A binder to this site on BlaI, a transcriptional regulator from Actinomycetes, had to solve a mixed chemical problem. Tyrosine, leucine and threonine side chains offered surface to pack against, but among and around them stood arginines, a lysine, histidines and a glutamate. Covering such a surface strips water from polar groups, which then need suitable partners.

Target sequence: MKRLGDLEAEVMNVLWQCDRPQSVHDLRERMADRNPAYTTILTVVTHLHEKGWVERTKQSRAYLYSPVQSRAEATSQALREILDTSTDSAAVLMHFAKTVTDDELDALRGNLPDANR

The starting design was a 92-residue minibinder: MSEAERFFERNHAVLAGVLALMPPEQLKAFLEAVEEELSPESLRRFAEAALRGADRAIDRAEREGVSEEEWEELEEGARIVVEAAERMRRRQ

This is the structural model for those sequences.
Amino acid sequence: MKRLGDLEAEVMNVLWQCDRPQSVHDLRERMADRNPAYTTILTVVTHLHEKGWVERTKQSRAYLYSPVQSRAEATSQALREILDTSTDSAAVLMHFAKTVTDDELDALRGNLPDANR
Amino acid sequence: MSEAERFFERNHAVLAGVLALMPPEQLKAFLEAVEEELSPESLRRFAEAALRGADRAIDRAEREGVSEEEWEELEEGARIVVEAAERMRRRQ
């Protein structure tokens, strides 16, 4: 997974919160607190498209953008790549495990094979 | 330094404004010619000015309202400028 810059990550976060494809105008409105210029957002989505993070379709007057992967899929791929490039993935996992909350641990138990077997 | 570079350095704000008004086909041809004429440093400065010009034209069109046809031309022009600016940066 190619690393995202700060604004690229913000755009992806916005897109993952949407239930339908978004235009550059839609993204500008959803990011109005940053007040990004039109060409700034257009450049970002063009980069995201080149990197394979978003799909692009032309509909009527505008290109619309949507994520290629769900947030969970993209996050899982990033974690896999971190572990694959680590020289001591077991140590990385152990340090991460120390940060797991009880709620996160309970969620994992509910989604893993039944440990009572 | 070429005559094009001297003209650009003296007039880049005016050039950015003119780019925002060019029809897409003319804009594309002009930007291709600029890419061949300017040094890498001048290309970087030109790209920044072109992006600002496109943004000003878009912002004005949103404020004042334009026809659907005018909007489509402005949006296409903005895409052409962004693509050219990315090519110009990659030539660095």
């Amino acid at each position: 997974m190619k690393r995202l810059g700060d604004l690229e990550a913000e755009v992806m976060n916005v897109l993952w919160q949407c239930d339908r494809p978004q235009s550059v105008h839609d993204l500008r409105e959803r990011m109005a607190d940053r007040n990004p210029a039109y060409t700034t957002i257009l450049t970002v989505v063009t980069h995201l498209h080149e990197k394979g993070w978003v799909e692009r379709t032309k509909q009527s007057r505008a290109y619309l953008y949507s994520p290629v992967q769900s947030r969970a899929e993209a996050t899982s791929q990033a974690l896999r790549e971190i572990l694959d490039t680590s020289t001591d993935s077991a140590a990385v996992l152990m340090h991460f495990a120390k940060t797991v909350t009880d709620d996160e641990l309970d969620a994992l138990r509910g989604n893993l094979p039944d440990a009572n077997r | 330094m070429s005559e094009a570079e001297r003209f650009f350095e003296r007039n880049h704000a005016v050039l950015a404004g003119v780019l925002a008004l060019m029809p897409p086909e003319q804009l594309k041809a002009f930007l291709e010619a600029v890419e061949e004429e300017l040094s890498p440093e001048s290309l970087r400065r030109f790209a920044e000015a072109a992006l600002r010009g496109a943004d000003r034209a878009i912002d004005r069109a949103e404020r004042e309202g334009v026809s659907e046809e005018e909007w489509e031309e402005l949006e296409e022009g903005a895409r052409i400028v962004v693509e050219a600016a990315e090519r110009m940066r990659r030539r660095q």

All structures and binding effects described here were model predictions, and none was an experimental finding.

The binder met the target with its third and fourth helices. On helix 3, Leu51, Asp55 and Ile58 lay against the target's Tyr38 and Thr39, while Asp59 and Glu62 paired with the target's Arg28. Helix 4 ran from the target's Arg61 loop, across Tyr38 and Leu42, to His47. Each variant was built on the running best and compared with it.

## Variant 1: K28E + R52K

Neither Lys28, on binder helix 2, nor Arg52, on helix 3, had a steady contact with the target. With both replaced, predicted affinity increased, and this variant became the running best.

The new residues made no steady contacts either. Elsewhere, binder Glu72 gained a hydrogen bond to target Ser60, and binder Glu76 a salt bridge to target Arg61. A more negative binder may have suited this arginine-rich surface, but the effect looked indirect and could not be assigned to either replacement.

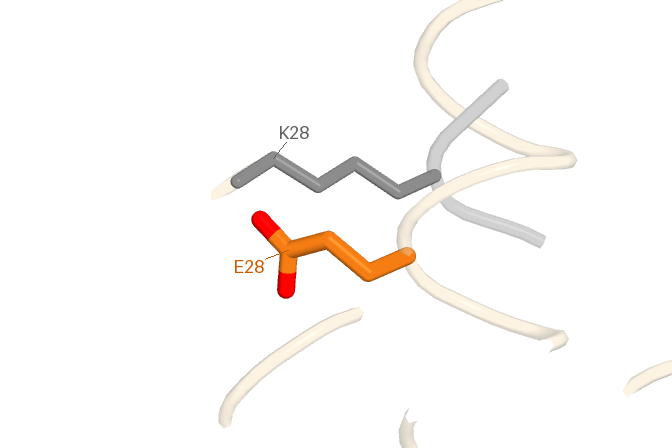
K28E, with no target residue near enough to draw; in the close-ups the old side chain is gray, the new one orange and target residues blue. The close-ups each come from a single predicted structure, whose polar contacts are dashed; the discussion ignores those that don't recur across predictions.

## Variant 2: A54L + R79E

Ala54, on binder helix 3, only grazed target Thr39. Arg79, on helix 4, packed against target Tyr63 and sat close to the like charge of target Lys58. Predicted affinity was essentially unchanged, so the pair was not kept.

Leu54 rested on Thr39. Glu79 formed a salt bridge with Lys58, hydrogen-bonded to the Tyr63 backbone and packed against the target's Leu42, Ala62 and Tyr63. Binder Trp71 gained contact with target Tyr38, while binder Glu75 lost its hydrogen bond to that tyrosine. This loss, or the cost of removing water from a carboxylate, may have offset the gains; the two replacements could also have cancelled each other.

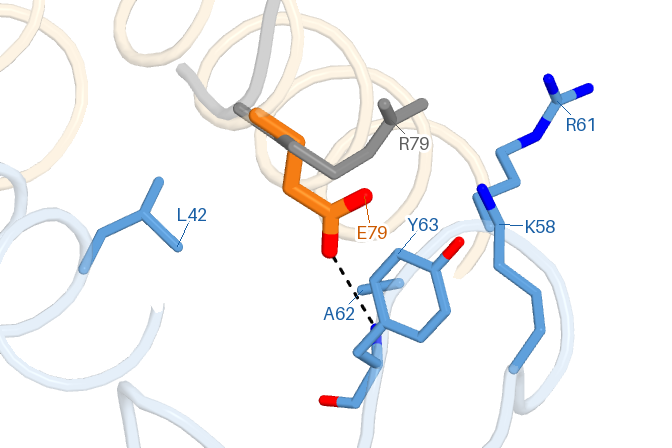
R79E with target Leu42, Lys58, Arg61, Ala62 and Tyr63.

## Variant 3: E73Y

Glu73, on binder helix 4, lay against target Arg61 and formed a salt bridge with it. Tyrosine left predicted affinity about where it was, and the running best stayed.

Tyr73 kept the packing without the bridge. An aromatic ring can lie favorably against an arginine, which may have compensated, or the bridge may have been worth little with binder Glu76 also pairing with Arg61.

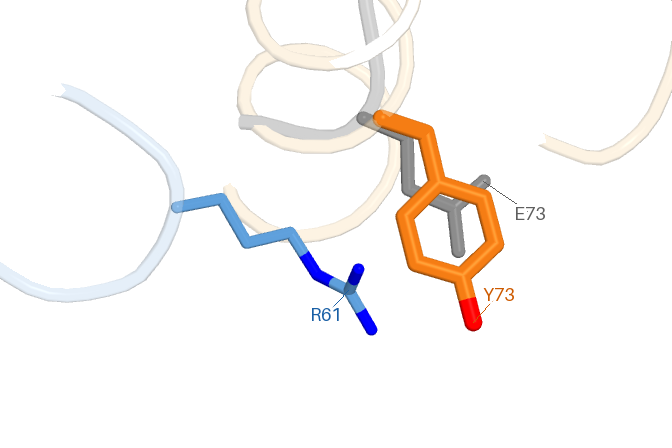
E73Y beside target Arg61.

## Variant 4: A78F

Ala78, on binder helix 4, packed its methyl group against target Tyr38. Phenylalanine brought a large decrease in predicted affinity and was rejected.

The model could no longer place the binder with confidence, so there were no new contacts to interpret. The likely cause was lack of room: where an alanine already reaches the target, a phenyl ring can hold the two surfaces apart.

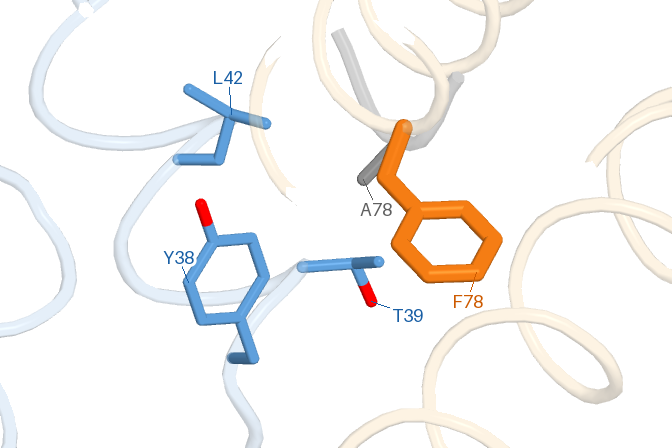
A78F with target Tyr38, Thr39 and Leu42.

## Variant 5: R90M

Near the end of binder helix 4, Arg90 formed a salt bridge with target Glu50. Predicted affinity decreased with methionine, so arginine was retained.

Met90 found no lasting partner, and new packing of binder Glu75 on target Tyr38 did not make up the difference. Methionine is long and flexible like arginine but uncharged, which suggested that the charge pair helped hold this end of the helix.

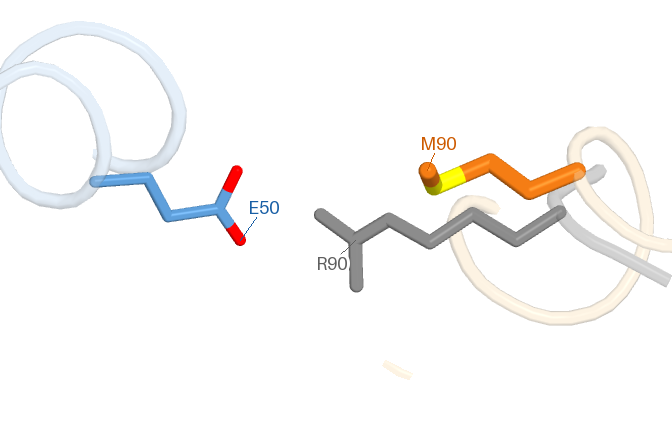
R90M near target Glu50.

## Variant 6: A78V

Here valine replaced binder Ala78, the residue lying against target Tyr38. The result was a decrease in predicted affinity, though a smaller one than with phenylalanine, and alanine stayed.

Val78 still packed on Tyr38 and reached nothing new. Even this modest added bulk probably crowded the contact. Valine also branches next to the backbone and favors a helix less than alanine does.

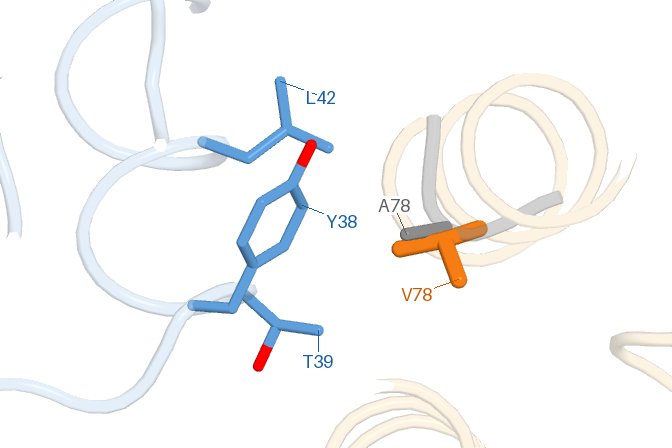
A78V with target Tyr38, Thr39 and Leu42.

## Variant 7: V82L + R89S

On binder helix 4, Val82 sat against the target's Thr39, Leu42 and Thr43, whereas Arg89 had no consistent partner. Predicted affinity showed no clear change, and neither replacement was carried forward.

Leu82 touched Leu42 and Thr43 but no longer Thr39, and Ser89 remained free. Binder Glu86 lost its packing on target His47 and came near the like charge of target Glu50, whose bridge to binder Arg90 disappeared. Meanwhile, binder Glu25 paired with target Arg61, and binder Glu75 packed on target Tyr38. These gains and losses may have roughly balanced.

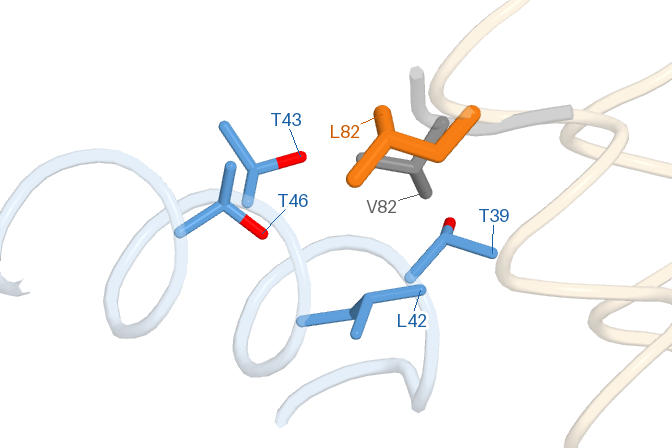
V82L with target Thr39, Leu42, Thr43 and Thr46.

## Variant 8: G17A + I58L

Gly17, on binder helix 1, had no steady target contact, and Ile58, on helix 3, leaned on target Tyr38. Together the replacements decreased predicted affinity and were discarded.

Ala17 stayed out of contact and Leu58 still met Tyr38, but their surroundings changed. The binder lost the Glu62 hydrogen bond to target His25, along with the packing of Glu72 on target Arg61 and of Ala78 on Tyr38. It gained Trp71 packing on Tyr38 and a Glu83 bridge to target Arg56. The helices may have shifted, through either leucine's different branching or the added methyl group at position 17.

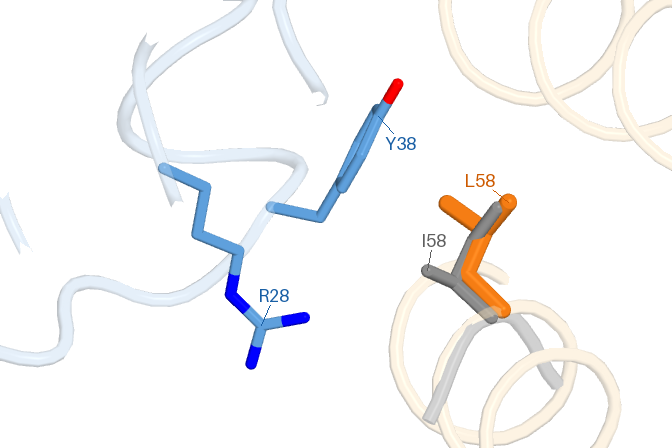
I58L with target Arg28 and Tyr38.

## Variant 9: E62Q

Glu62, on binder helix 3, packed against and hydrogen-bonded to target His25, and formed a salt bridge with target Arg28. With glutamine, predicted affinity held about steady, and glutamate remained in the running best.

Gln62 hydrogen-bonded to both target residues. A polar group of the right length was apparently enough, perhaps because binder Asp59 already supplied a countercharge for Arg28.

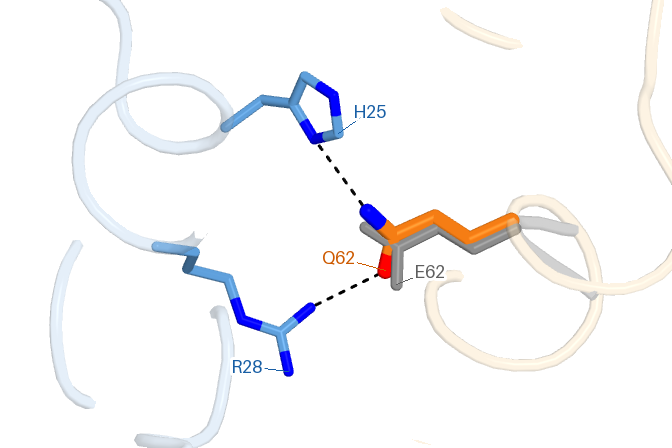
E62Q with target His25 and Arg28.

## Variant 10: E86R

Glu86, on binder helix 4, lay against target His47 and hydrogen-bonded to it. Reversing the charge decreased predicted affinity, and the variant was dropped.

Arg86 preserved both interactions and added a salt bridge to target Glu50. However, binder Arg90 lost its own bridge to Glu50, and binder Trp71 lost its packing on target His25. The arginines, one helical turn apart, probably competed for the same carboxylate while repelling each other.

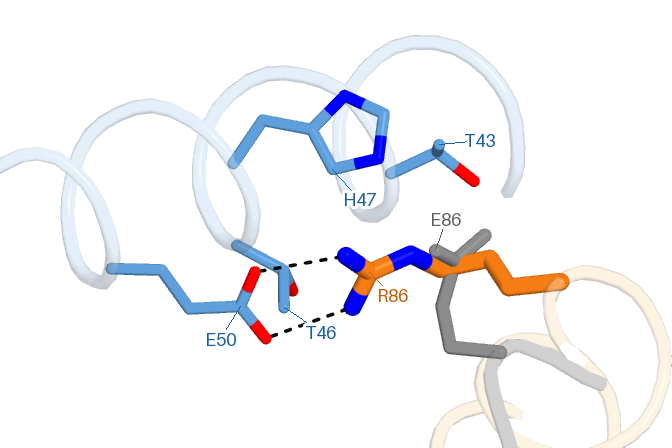
E86R with target Thr43, Thr46, His47 and Glu50.

## Variant 11: A78E

Glutamate took the place of binder Ala78 and its small nonpolar contact with target Tyr38. Predicted affinity decreased sharply, so the running best stood.

Glu78 packed on Tyr38 but found no charged partner, although binder Glu83 gained a bridge to target Arg56. The cost of burying an unpaired charge probably added to the crowding inferred for valine and phenylalanine.

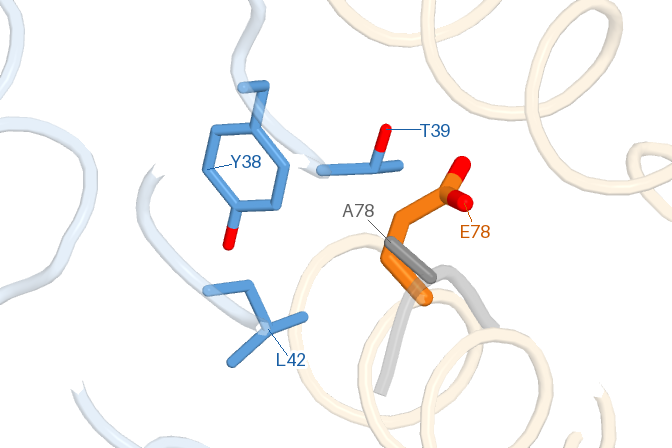
A78E with target Tyr38, Thr39 and Leu42.

## Variant 12: E86I

Isoleucine replaced binder Glu86, which had packed on target His47 and shared a hydrogen bond with it. An increase in predicted affinity made this the new running best.

Ile86 gave up the hydrogen bond but packed on both His47 and target Thr46, and binder Glu75 gained packing on target Tyr38. Covering the histidine ring and neighboring threonine seemed to be worth more than the polar contact. Unlike glutamate or arginine, a neutral side chain would also neither repel target Glu50 nor compete with binder Arg90 for it.

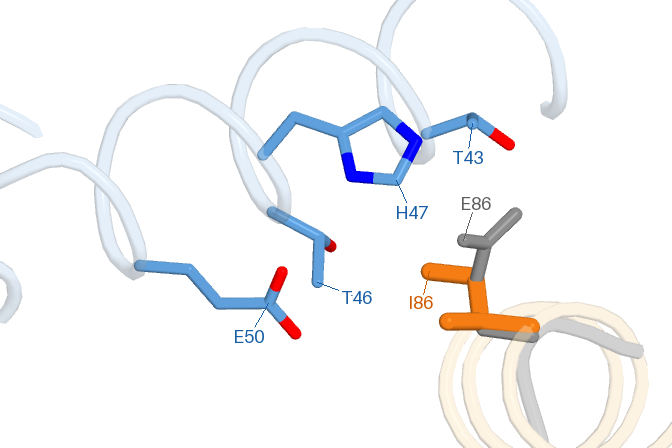
E86I with target Thr43, Thr46, His47 and Glu50.

## Variant 13: E72D

Glu72, on binder helix 4, hydrogen-bonded to target Ser60 and rested against target Arg61. Shortening it made little difference to predicted affinity, and the replacement was not adopted.

Asp72 made the same contacts. The target loop, or the flexible arginine on it, could presumably accommodate an acid of either length.

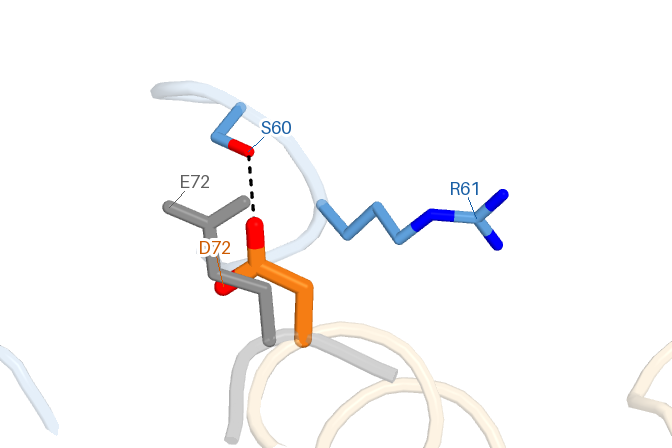
E72D with target Ser60 and Arg61.

## Variant 14: A78K

Binder Ala78, still against target Tyr38, was exchanged for lysine. The decrease in predicted affinity was large, and alanine was kept.

No reliable binding arrangement emerged. Since both charges and both nonpolar replacements had fared worse than alanine, the simplest shared explanation was size.

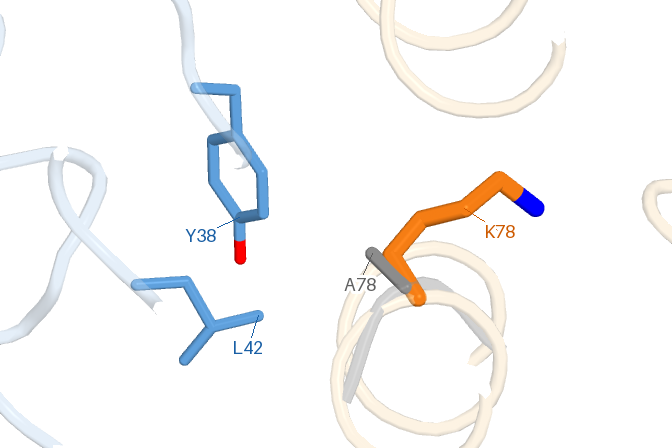
A78K with target Tyr38 and Leu42.

## Variant 15: R79Q

Binder Arg79 packed on target Tyr63 with its positive charge close to target Lys58. Glutamine increased predicted affinity and was carried into the running best.

Gln79 packed on Tyr63 and on target Leu42, and the like-charge pairing was gone. Relief of repulsion and a closer fit were the likely reasons. Glutamate had also removed the repulsion, without a net gain, so a neutral amide may have been cheaper to bury here. That comparison remained uncertain because R79E had been tested only alongside A54L.

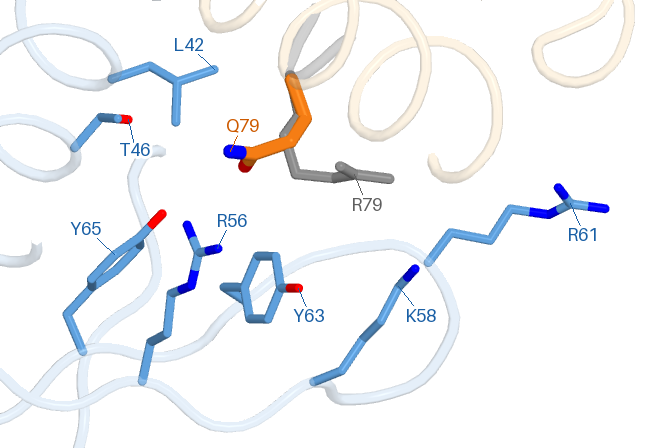
R79Q with target Leu42, Thr46, Arg56, Lys58, Arg61, Tyr63 and Tyr65.

## Variant 16: D55Y + E73Q

Asp55, on binder helix 3, hydrogen-bonded to the backbone of target Tyr38 and Thr39 and to the Thr39 side chain, against which it also packed. Binder Glu73 lay on target Arg61 and formed a salt bridge with it. Predicted affinity decreased steeply, and the pair was rejected.

The binder's position became too uncertain to assign contacts. D55Y was the likelier cause, since position 73 had already tolerated losing its charge, although no variant isolated it. Aspartate is well suited to accepting hydrogen bonds from exposed backbone amides near the start of a helix, a geometry that bulky tyrosine would struggle to reproduce.

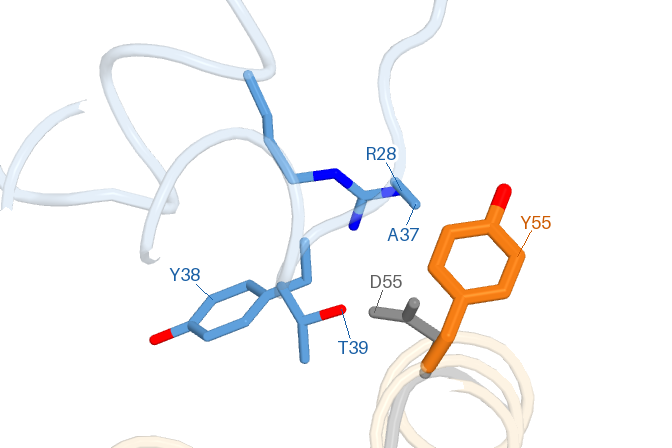
D55Y, laid onto the earlier design's pose, with target Arg28, Ala37, Tyr38 and Thr39.

## The overall best and its lessons

Variant 15 was the overall best, carrying K28E + R52K + R79Q + E86I. Its interface was confidently modelled, and its predicted affinity showed a large increase over the start.

Final sequence: MSEAERFFERNHAVLAGVLALMPPEQLEAFLEAVEEELSPESLRRFAEAALKGADRAIDRAEREGVSEEEWEELEEGAQIVVEAAIRMRRRQ

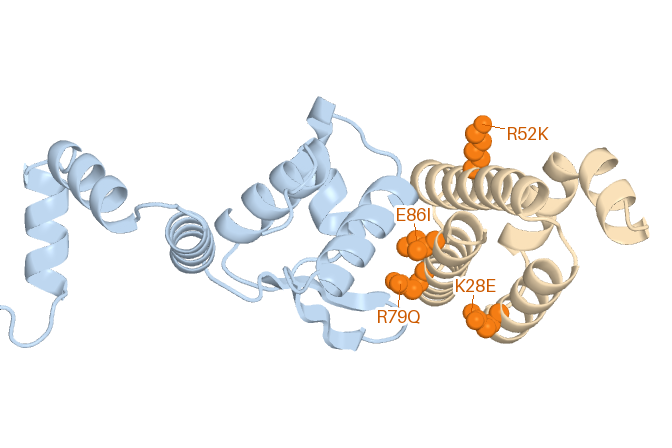
The final complex, with the target pale blue, the binder pale orange and side chains that differ from the start as orange spheres.

The predictions favored a close fit around target Tyr38 and Thr39: alanine at binder position 78 and, on less direct evidence, Asp55 and Ile58, with Leu51 and Val82 supplying nonpolar packing. Farther along helix 4, they favored neutral glutamine at 79 against target Leu42 and Tyr63, hydrophobic isoleucine at 86 against target Thr46 and His47, and arginine at 90 to pair with target Glu50. The binder's acidic residues facing target Arg28 and Arg61 were more forgiving, with positions 62, 72 and 73 each tolerating a replacement.

The predictions argued against anything larger than alanine at 78, a positive charge at 79 beside target Lys58, an arginine at 86 competing with Arg90 and, probably, a bulky residue in place of Asp55.